Student: The target is a NADAR domain-containing protein from Dictyostelia: MSDDEHVINFYRPNEIPYGPFSNFSRHTVFYNNVLAKTSEHIFQAMKFEGTQHFNDVLNTKTPGDSAKMGRDRKRPLRKDWEGVKDELMYEICLAKFSQHKDIQKILLETGDATLVEHTGNDSYWGDGGDGSGRNQLGKTLMRVRETIKNNIKN

The starting binder is a nanobody: EVQLVESGGGLVQPGRSLTLSCAASGFDFGGEQMGWYRQAPGKQRELVAAIKGKLTGYADSVKGRFTISRDNAKNSIYLQMNSLRPEDTALYYCARMSMGTGSDGIDVWGQGTQVTVSS

Folding the sequences together gives this model.
């Protein structure tokens, strides 16, 4: 029996129970020796690793501020960004969900459901609102779910 | 000159508690990230806990048992270690992370303080 209708949409960080799937959720992340306020902060800061902009982005007050700085074209991206961004998102989310057992439980309890960042605001990380987007964040979270399942078994 | 000096290690029985202290000199804490690392015999040095301002982070193996804290007036950080287990036996290091341009490694280490958990 197919369970292709078992889809979980998420977007806003304050939604229950799936708000923690948002990179804006208030869950600190320790990644690659860096302690960050949210996964959004460290993801956006990694765009500028090797420059003083890294610390400027990391130290913004809100994840929204970090995202604004990460989109600002006045700050040069690391040259390899397009080639590494998906793996960095995976590593950062793996750290987040490994380091917070309550949200790890929420993620694992989604079983084999398809996870979708449902938003008109983003067609790369989300579904574009109409399902036309890549849903790369949802795909990343499903990958994280599998990694954590495997680590618990061994 | 930047220096980190750890203290508070010792021999304790399983289930007991210890508090480690790290006094810093030669810099103010400000927004810099500090941490506790440990190295057991024959193993690589691993993160135990980190603090930056009011943010804290912990290794899975110690979360819920250990608490990192700071006292800016004393330029010190602490590690409260509760419910100690034999596998917590290690040399414990205080460290400062270089945060200037990226996810650089630790730029200052203390000499370490030994914690031994044995019945």
């Amino acid at each position: 029996m197919s369970d292709d209708e078992h889809v979980i949409n998420f977007y806003r960080p304050n939604e229950i129970p799936y708000g923690p799937f948002s990179n804006f959720s208030r869950h600190t992340v320790f990644y690659n020796n860096v302690l960050a306020k949210t996964s959004e902060h460290i993801f956006q800061a990694m765009k500028f690793e090797g420059t003083q902009h890294f610390n400027d982005v990391l130290n913004t007050k809100t994840p929204g501020d970090s995202a604004k700085m990460g989109r600002d074209r006045k700050r040069p991206l690391r040259k390899d960004w397009e080639g590494v961004k998906d793996e960095l998102m995976y590593e950062i989310c793996l750290a987040k969900f490994s380091q917070h057992k309550d949200i790890q439980k929420i993620l694992l309890e989604t079983g084999d459901a398809t996870l979708v960042e449902h938003t008109g605001n983003d067609s790369y990380w989300g579904d574009g609102g109409d399902g036309s987007g890549r849903n790369q964040l949802g795909k990343t979270l499903m990958r994280v779910r599998e990694t954590i399942k495997n680590n618990i078994k061994n | 000159e930047v220096q980190l000096v750890e203290s508070g290690g010792g021999l304790v029985q399983p289930g007991r508690s210890l508090t480690l202290s790290c006094a810093a000199s030669g810099f103010d804490f400000g927004g810099e990230q500090m941490g506790w690392y440990r190295q057991a015999p024959g193993k690589q040095r691993e993160l135990v806990a980190a603090i930056k301002g009011k943010l804290t982070g912990y290794a899975d193996s110690v979360k819920g048992r250990f608490t990192i804290s700071r006292d800016n007036a004393k330029n010190s950080i602490y590690l409260q270690m509760n419910s100690l287990r034999p596998e917590d036996t290690a040399l414990y290091y205080c460290a400062r992370m270089s945060m200037g341009t990226g996810s650089d490694g630790i730029d200052v280490w203390g000499q370490g303080t030994q914690v031994t958990v044995s019945s």

How does it sit on the target?

Tutor: All structures and outcomes here come from scoring modelled interfaces, and none is measured. Numbering is sequential along each chain, with no antibody scheme.

In CDR1, binder Q33 hydrogen-bonds to the backbone of target N33 and L35. Binder L47, in the framework, and A50, in CDR2, rest against target F30. Also in CDR2, K52 hydrogen-bonds to target N59, and L55 lies across target T28, L35 and K37. In CDR3, M97 and M99 cover target V34, while S103 hydrogen-bonds to target N32 and E49. Each step is compared with the baseline, the best design so far.

Student: What does I51Y+L55H+S103N do? Binder I51 grazes target L35, and the other two make the contacts you describe.

Tutor: Predicted binding is far weaker, and no reliable pose emerges. Histidine may suit the packing site poorly, or asparagine may misplace the hydrogen bonds, but the mutations cannot be judged separately.

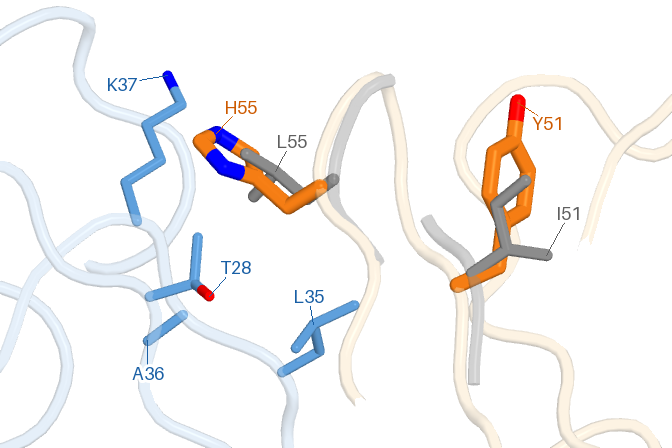
L55H and I51Y are laid onto the baseline pose, with old side chains gray, new ones orange, and target T28, L35, A36 and K37 blue. The close-ups each come from a single predicted structure, whose polar contacts are dashed; the text counts only contacts that most of the models share.

Student: What about L55I alone, where leucine meets target T28, L35 and K37?

Tutor: It scores below the baseline and cannot be placed with confidence. Both residues are hydrophobic and equal in size, so shape probably matters: isoleucine branches closer to the backbone.

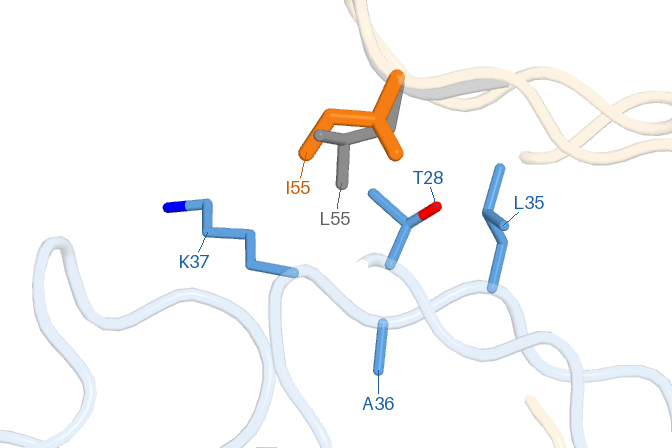
L55I is overlaid on the baseline pose beside target T28, L35, A36 and K37.

Student: Binder M99 rests on target V34. How does M99V fare?

Tutor: Predicted affinity is about unchanged, and the baseline keeps methionine. Valine still contacts target V34, suggesting that a smaller hydrophobic side chain can do this job.

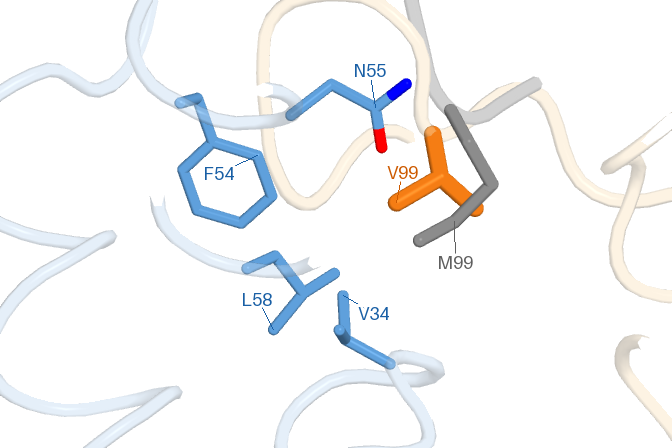
M99V is shown with target V34, F54, N55 and L58.

Student: And T101R? That CDR3 threonine only brushes target G50 and T51.

Tutor: It is a far poorer predicted binder, with no dependable pose. The light original contacts do not explain so large a drop, though a long, charged arginine may not fit there.

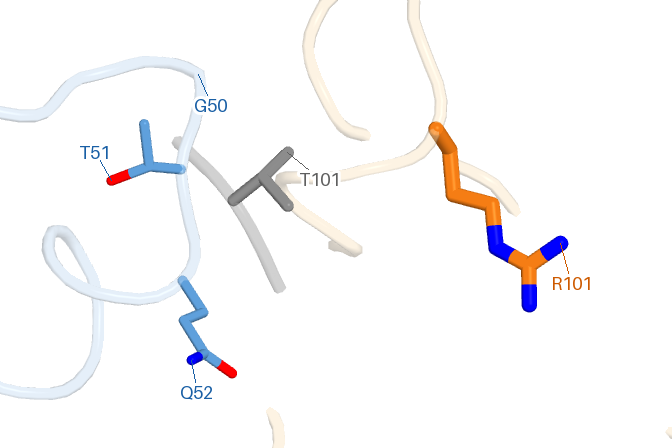
T101R is superimposed on the baseline pose near target G50, T51 and Q52.

Student: Its neighbour G102 lightly touches target E49, G50 and F54. What happens with G102K?

Tutor: Predicted affinity falls, and the placement is uncertain. Lysine could in principle pair with target E49, but the loop may need glycine's small size or backbone freedom more.

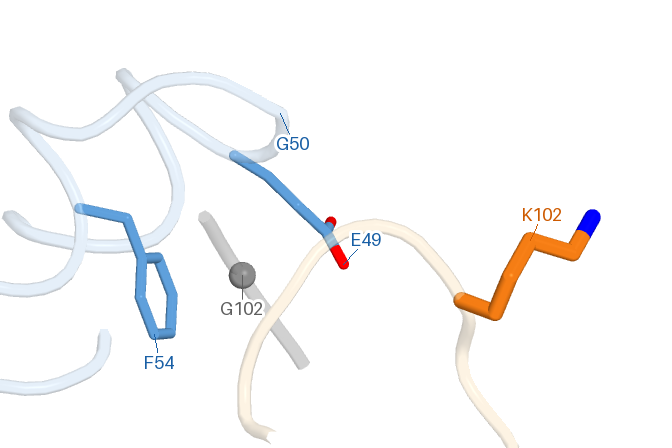
G102K is laid onto the baseline pose beside target E49, G50 and F54.

Student: Back in CDR2, K52 hydrogen-bonds to target N59. What does K52V give?

Tutor: It scores far below the baseline, without a trustworthy pose. Valine is short and has no side-chain hydrogen-bond donor, so it probably loses that link to the target helix.

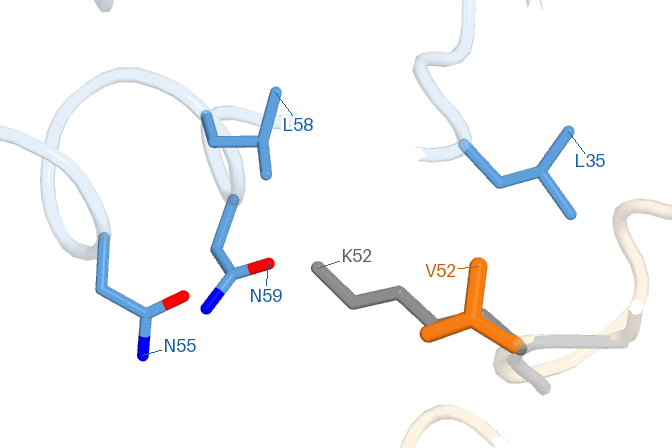
K52V is overlaid on the baseline pose with target L35, N55, L58 and N59.

Student: How about L55M, at the leucine lying across target T28, L35 and K37?

Tutor: Predicted binding is far stronger, and this becomes the baseline. Methionine lies against target T28, L35 and A36. Its flexible, unbranched chain may follow the target strand better than leucine or isoleucine can. Elsewhere, binder D104 in CDR3 now sits near target E49, bringing negative charges together.

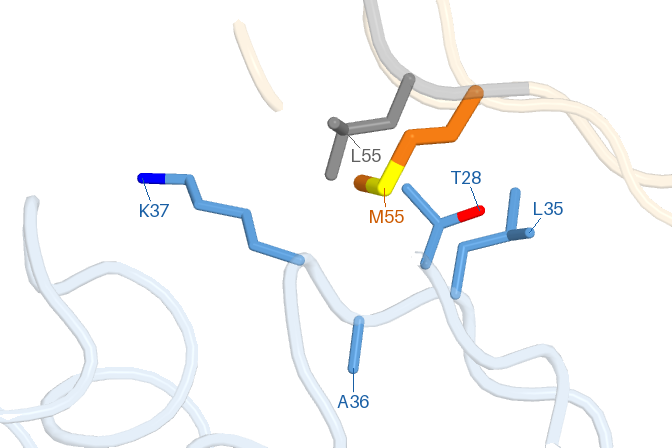
L55M is shown with target T28, L35, A36 and K37.

Student: What of A50S+G100E+D104S? Binder A50 contacts target F30 and L35, G100 shares a backbone-to-backbone hydrogen bond with target Q52, and D104 is near target E49.

Tutor: The variant is far inferior by the score, and its pose is unresolved. It removes one acid but adds another, and puts a polar serine against a hydrophobic patch. Either addition could hurt, but this step isolates neither.

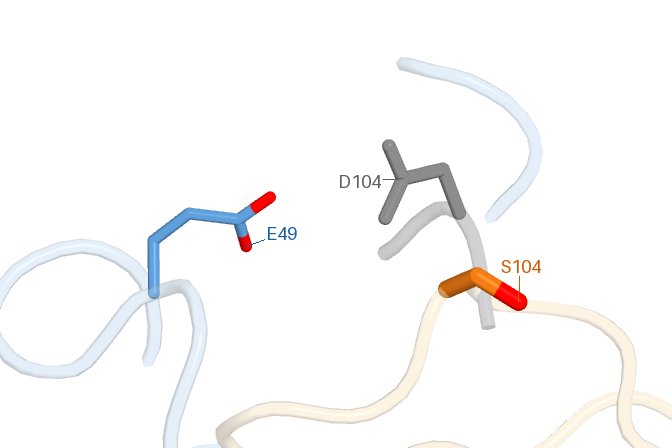
D104S is superimposed on the baseline pose near target E49.

Student: Binder K52 now leans on target L35 as well as bonding to N59. How does K52Y do?

Tutor: Predicted affinity falls sharply, with no convincing pose. Tyrosine can donate a hydrogen bond, so that ability alone seems insufficient. Taken with valine, it suggests a need for a long, flexible side chain, perhaps a positive one.

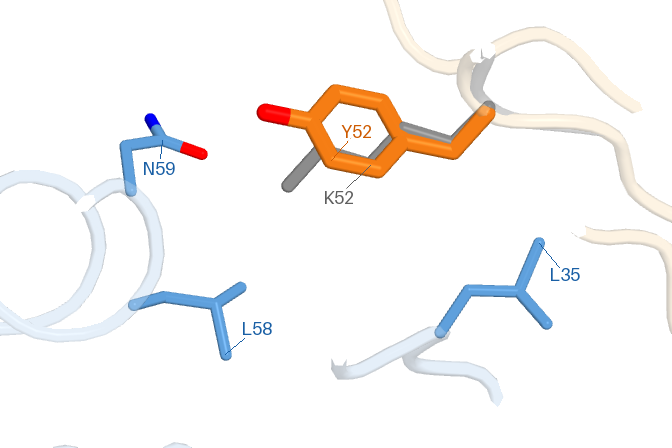
K52Y is laid onto the baseline pose beside target L35, L58 and N59.

Student: And G100A, where the binder's backbone bonds to that of target Q52?

Tutor: It scores about level with the baseline, so glycine stays. The backbone bond survives, suggesting room for a methyl group. Binder S103 loses its backbone hydrogen bond to target E49, while binder D104 is no longer close to that acid, and those effects may offset each other.

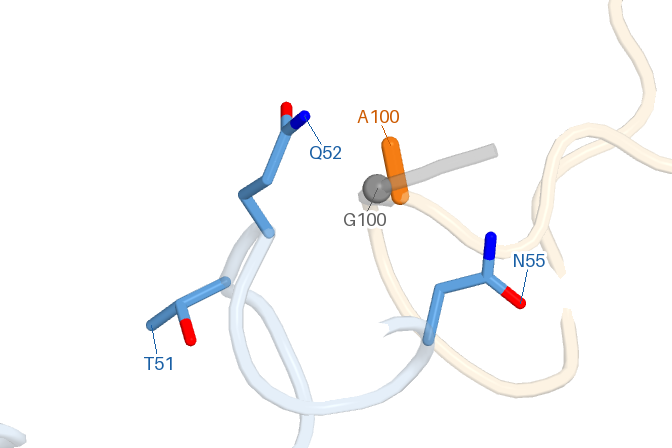
G100A is shown with target T51, Q52 and N55.

Student: What about K52D+G100T+G102A? The lysine engages target L35 and N59, the first glycine bonds to target Q52, and the second skims target E49, G50 and F54.

Tutor: Predicted binding is much weaker, and no pose is reliable. A short, negative aspartate at binder position 52 is a plausible cause, but replacing both glycines could also strain CDR3.

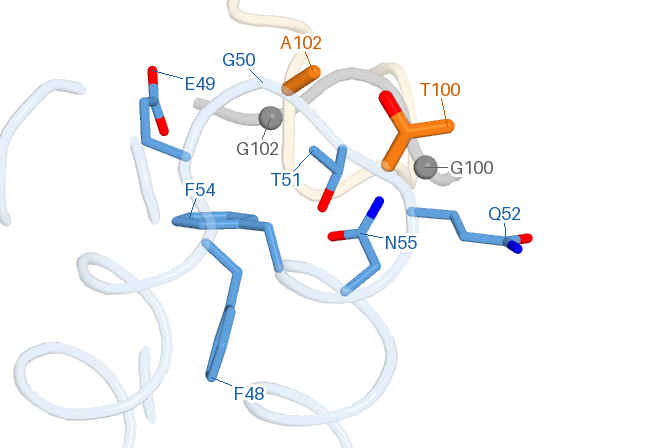
G100T and G102A are overlaid on the baseline pose near target residues including E49, G50, Q52 and F54.

Student: How does Q33G+G57V+S103N compare? Binder Q33 bonds to the backbone of target N33 and L35, G57 in CDR2 grazes target F30 and L35, and S103 bonds to target N32 and E49.

Tutor: It is a much poorer predicted binder, with no settled placement. Glycine cannot supply glutamine's side-chain hydrogen bonds, which may be costly, though the other mutations could contribute.

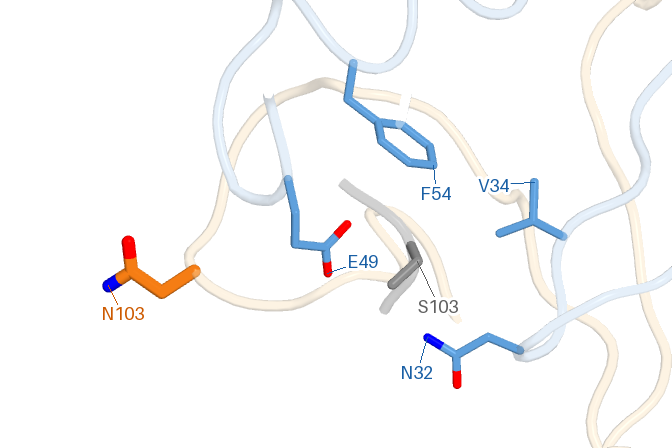
S103N is superimposed on the baseline pose with target N32, V34, E49 and F54.

Student: What does D104G do by itself, at the aspartate near target E49?

Tutor: Predicted affinity rises, and D104G joins L55M in the baseline. Glycine makes only glancing contact with target V34, so relief of charge repulsion is the likely reason. D104S also removes that charge, but its companion mutations may mask any benefit.

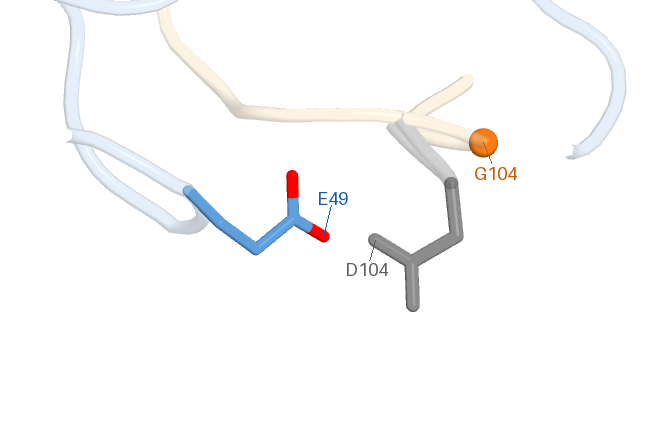
D104G is shown with target E49.

Student: Binder M55 now spans target T28, L35, A36 and K37. What happens with M55L in this setting?

Tutor: It scores below the baseline, so methionine stays. Leucine keeps target L35, A36 and K37 but misses T28. Binder L47 also loses its packing against target N33, as does binder K52 against target L35.

There are gains too: binder Y37 hydrogen-bonds to target N33, binder D60 forms a salt bridge with target K101, and binder K63 bonds to the backbone of target Q99. These polar contacts apparently do not make up for the packing.

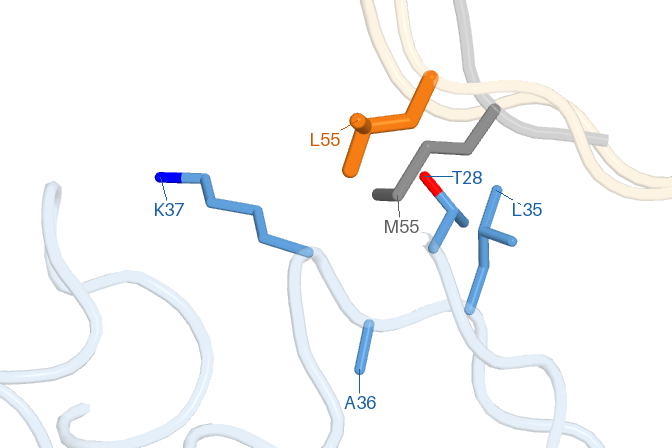
M55L is shown with target T28, L35, A36 and K37.

Student: And Y58I+M97S+G102Y? All touch lightly in this baseline: Y58 in CDR2 at target F30, M97 at target V34, and G102 at target E49, G50, T51 and F54.

Tutor: That design is inferior by the score. Binder I58 and Y102 still make only faint contact, S97 makes none consistently, and S103 loses its hydrogen bonds to target N32 and E49. A disturbed CDR3 could explain this, though no single mutation can be blamed.

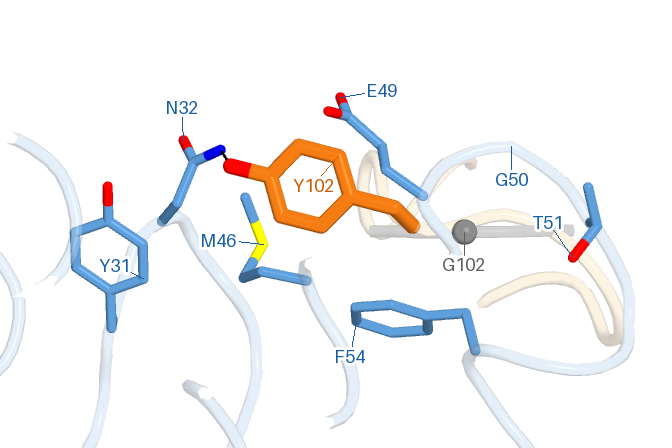
G102Y is shown among target residues including N32, E49, G50, T51 and F54.

Student: What about K52R+G57F+G104Q? Binder K52 engages target L35 and N59, G57 brushes target F30 and L35, and G104 skims target V34.

Tutor: Predicted binding is stronger, and all three enter the baseline. Binder R52 keeps lysine's contacts and adds a hydrogen bond to the backbone of target L35. Binder F57 settles against target F30 and Q99, while binder Q104 has no steady partner.

Elsewhere, binder K63 bonds to the backbone of target Q99, binder M97 meets target F30, and the backbone of binder G105 bonds to target N33. Packing is lost between binder A50 and target F30 and L35, and between binder L47 and target N33. Arginine's extra donors and phenylalanine's ring plausibly help, but their shares cannot be separated.

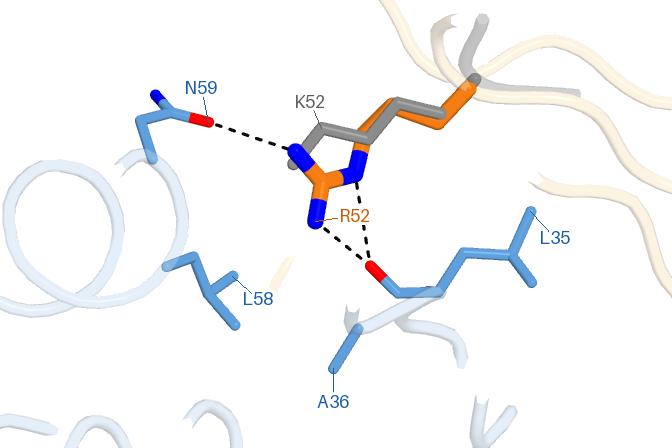
K52R is shown with target L35, A36, L58 and N59.

Student: How does Q33G+R52V+T56F fare? Binder Q33 bonds to the backbone of target N33 and L35 and rests on V34 and L35. Binder R52 holds target L35 and N59, and T56 in CDR2 grazes target T28 and L35.

Tutor: It scores far below the baseline and has no dependable pose. Removing the hydrogen-bonding side chains at binder positions 33 and 52 probably loosens the hold on the target strand, while the effect of T56F is unknown.

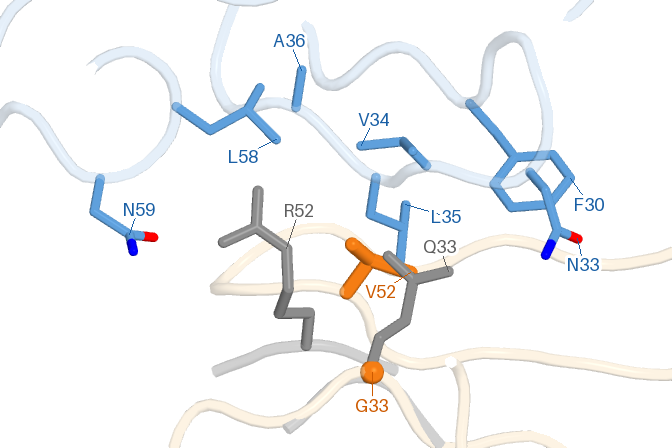
R52V and Q33G are laid onto the baseline pose near target residues including N33, V34, L35 and N59.

Student: Which design ranks highest overall?

Tutor: The one carrying K52R+L55M+G57F+D104Q relative to the start. It is a far better predicted binder than the starting design, with a confidently modelled interface. Its sequence is: EVQLVESGGGLVQPGRSLTLSCAASGFDFGGEQMGWYRQAPGKQRELVAAIRGKMTFYADSVKGRFTISRDNAKNSIYLQMNSLRPEDTALYYCARMSMGTGSQGIDVWGQGTQVTVSS

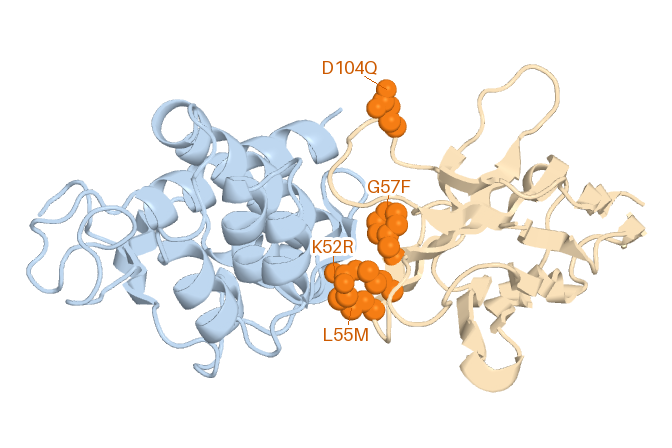
The whole final complex is shown with the target pale blue, the binder pale orange, and side chains that differ from the start as orange spheres.

Student: What does this target want from a binder?

Tutor: The predictions favor hydrophobic cover over the target strands around F30, V34, L35 and A36, together with hydrogen bonds to the target backbone and N59.

On the binder, the clearest preferences are flexible methionine at 55 and a long, positive hydrogen-bond donor at 52, either lysine or arginine. The best design also has glutamine at 33 bonding to the target backbone and phenylalanine at 57 against target F30, though neither position is varied alone. Binder L47 and M97 add cover over target F30, and either methionine or valine at binder 99 serves against target V34.

The predictions disfavor leucine or isoleucine at binder 55, valine or tyrosine at 52, and an acid at 104 beside target E49. Across binder positions 100 to 102, they favor keeping side chains small: alanine is tolerated at 100, but arginine at 101 or lysine at 102 weakens predicted binding, even though the residues they replace hardly touch the target.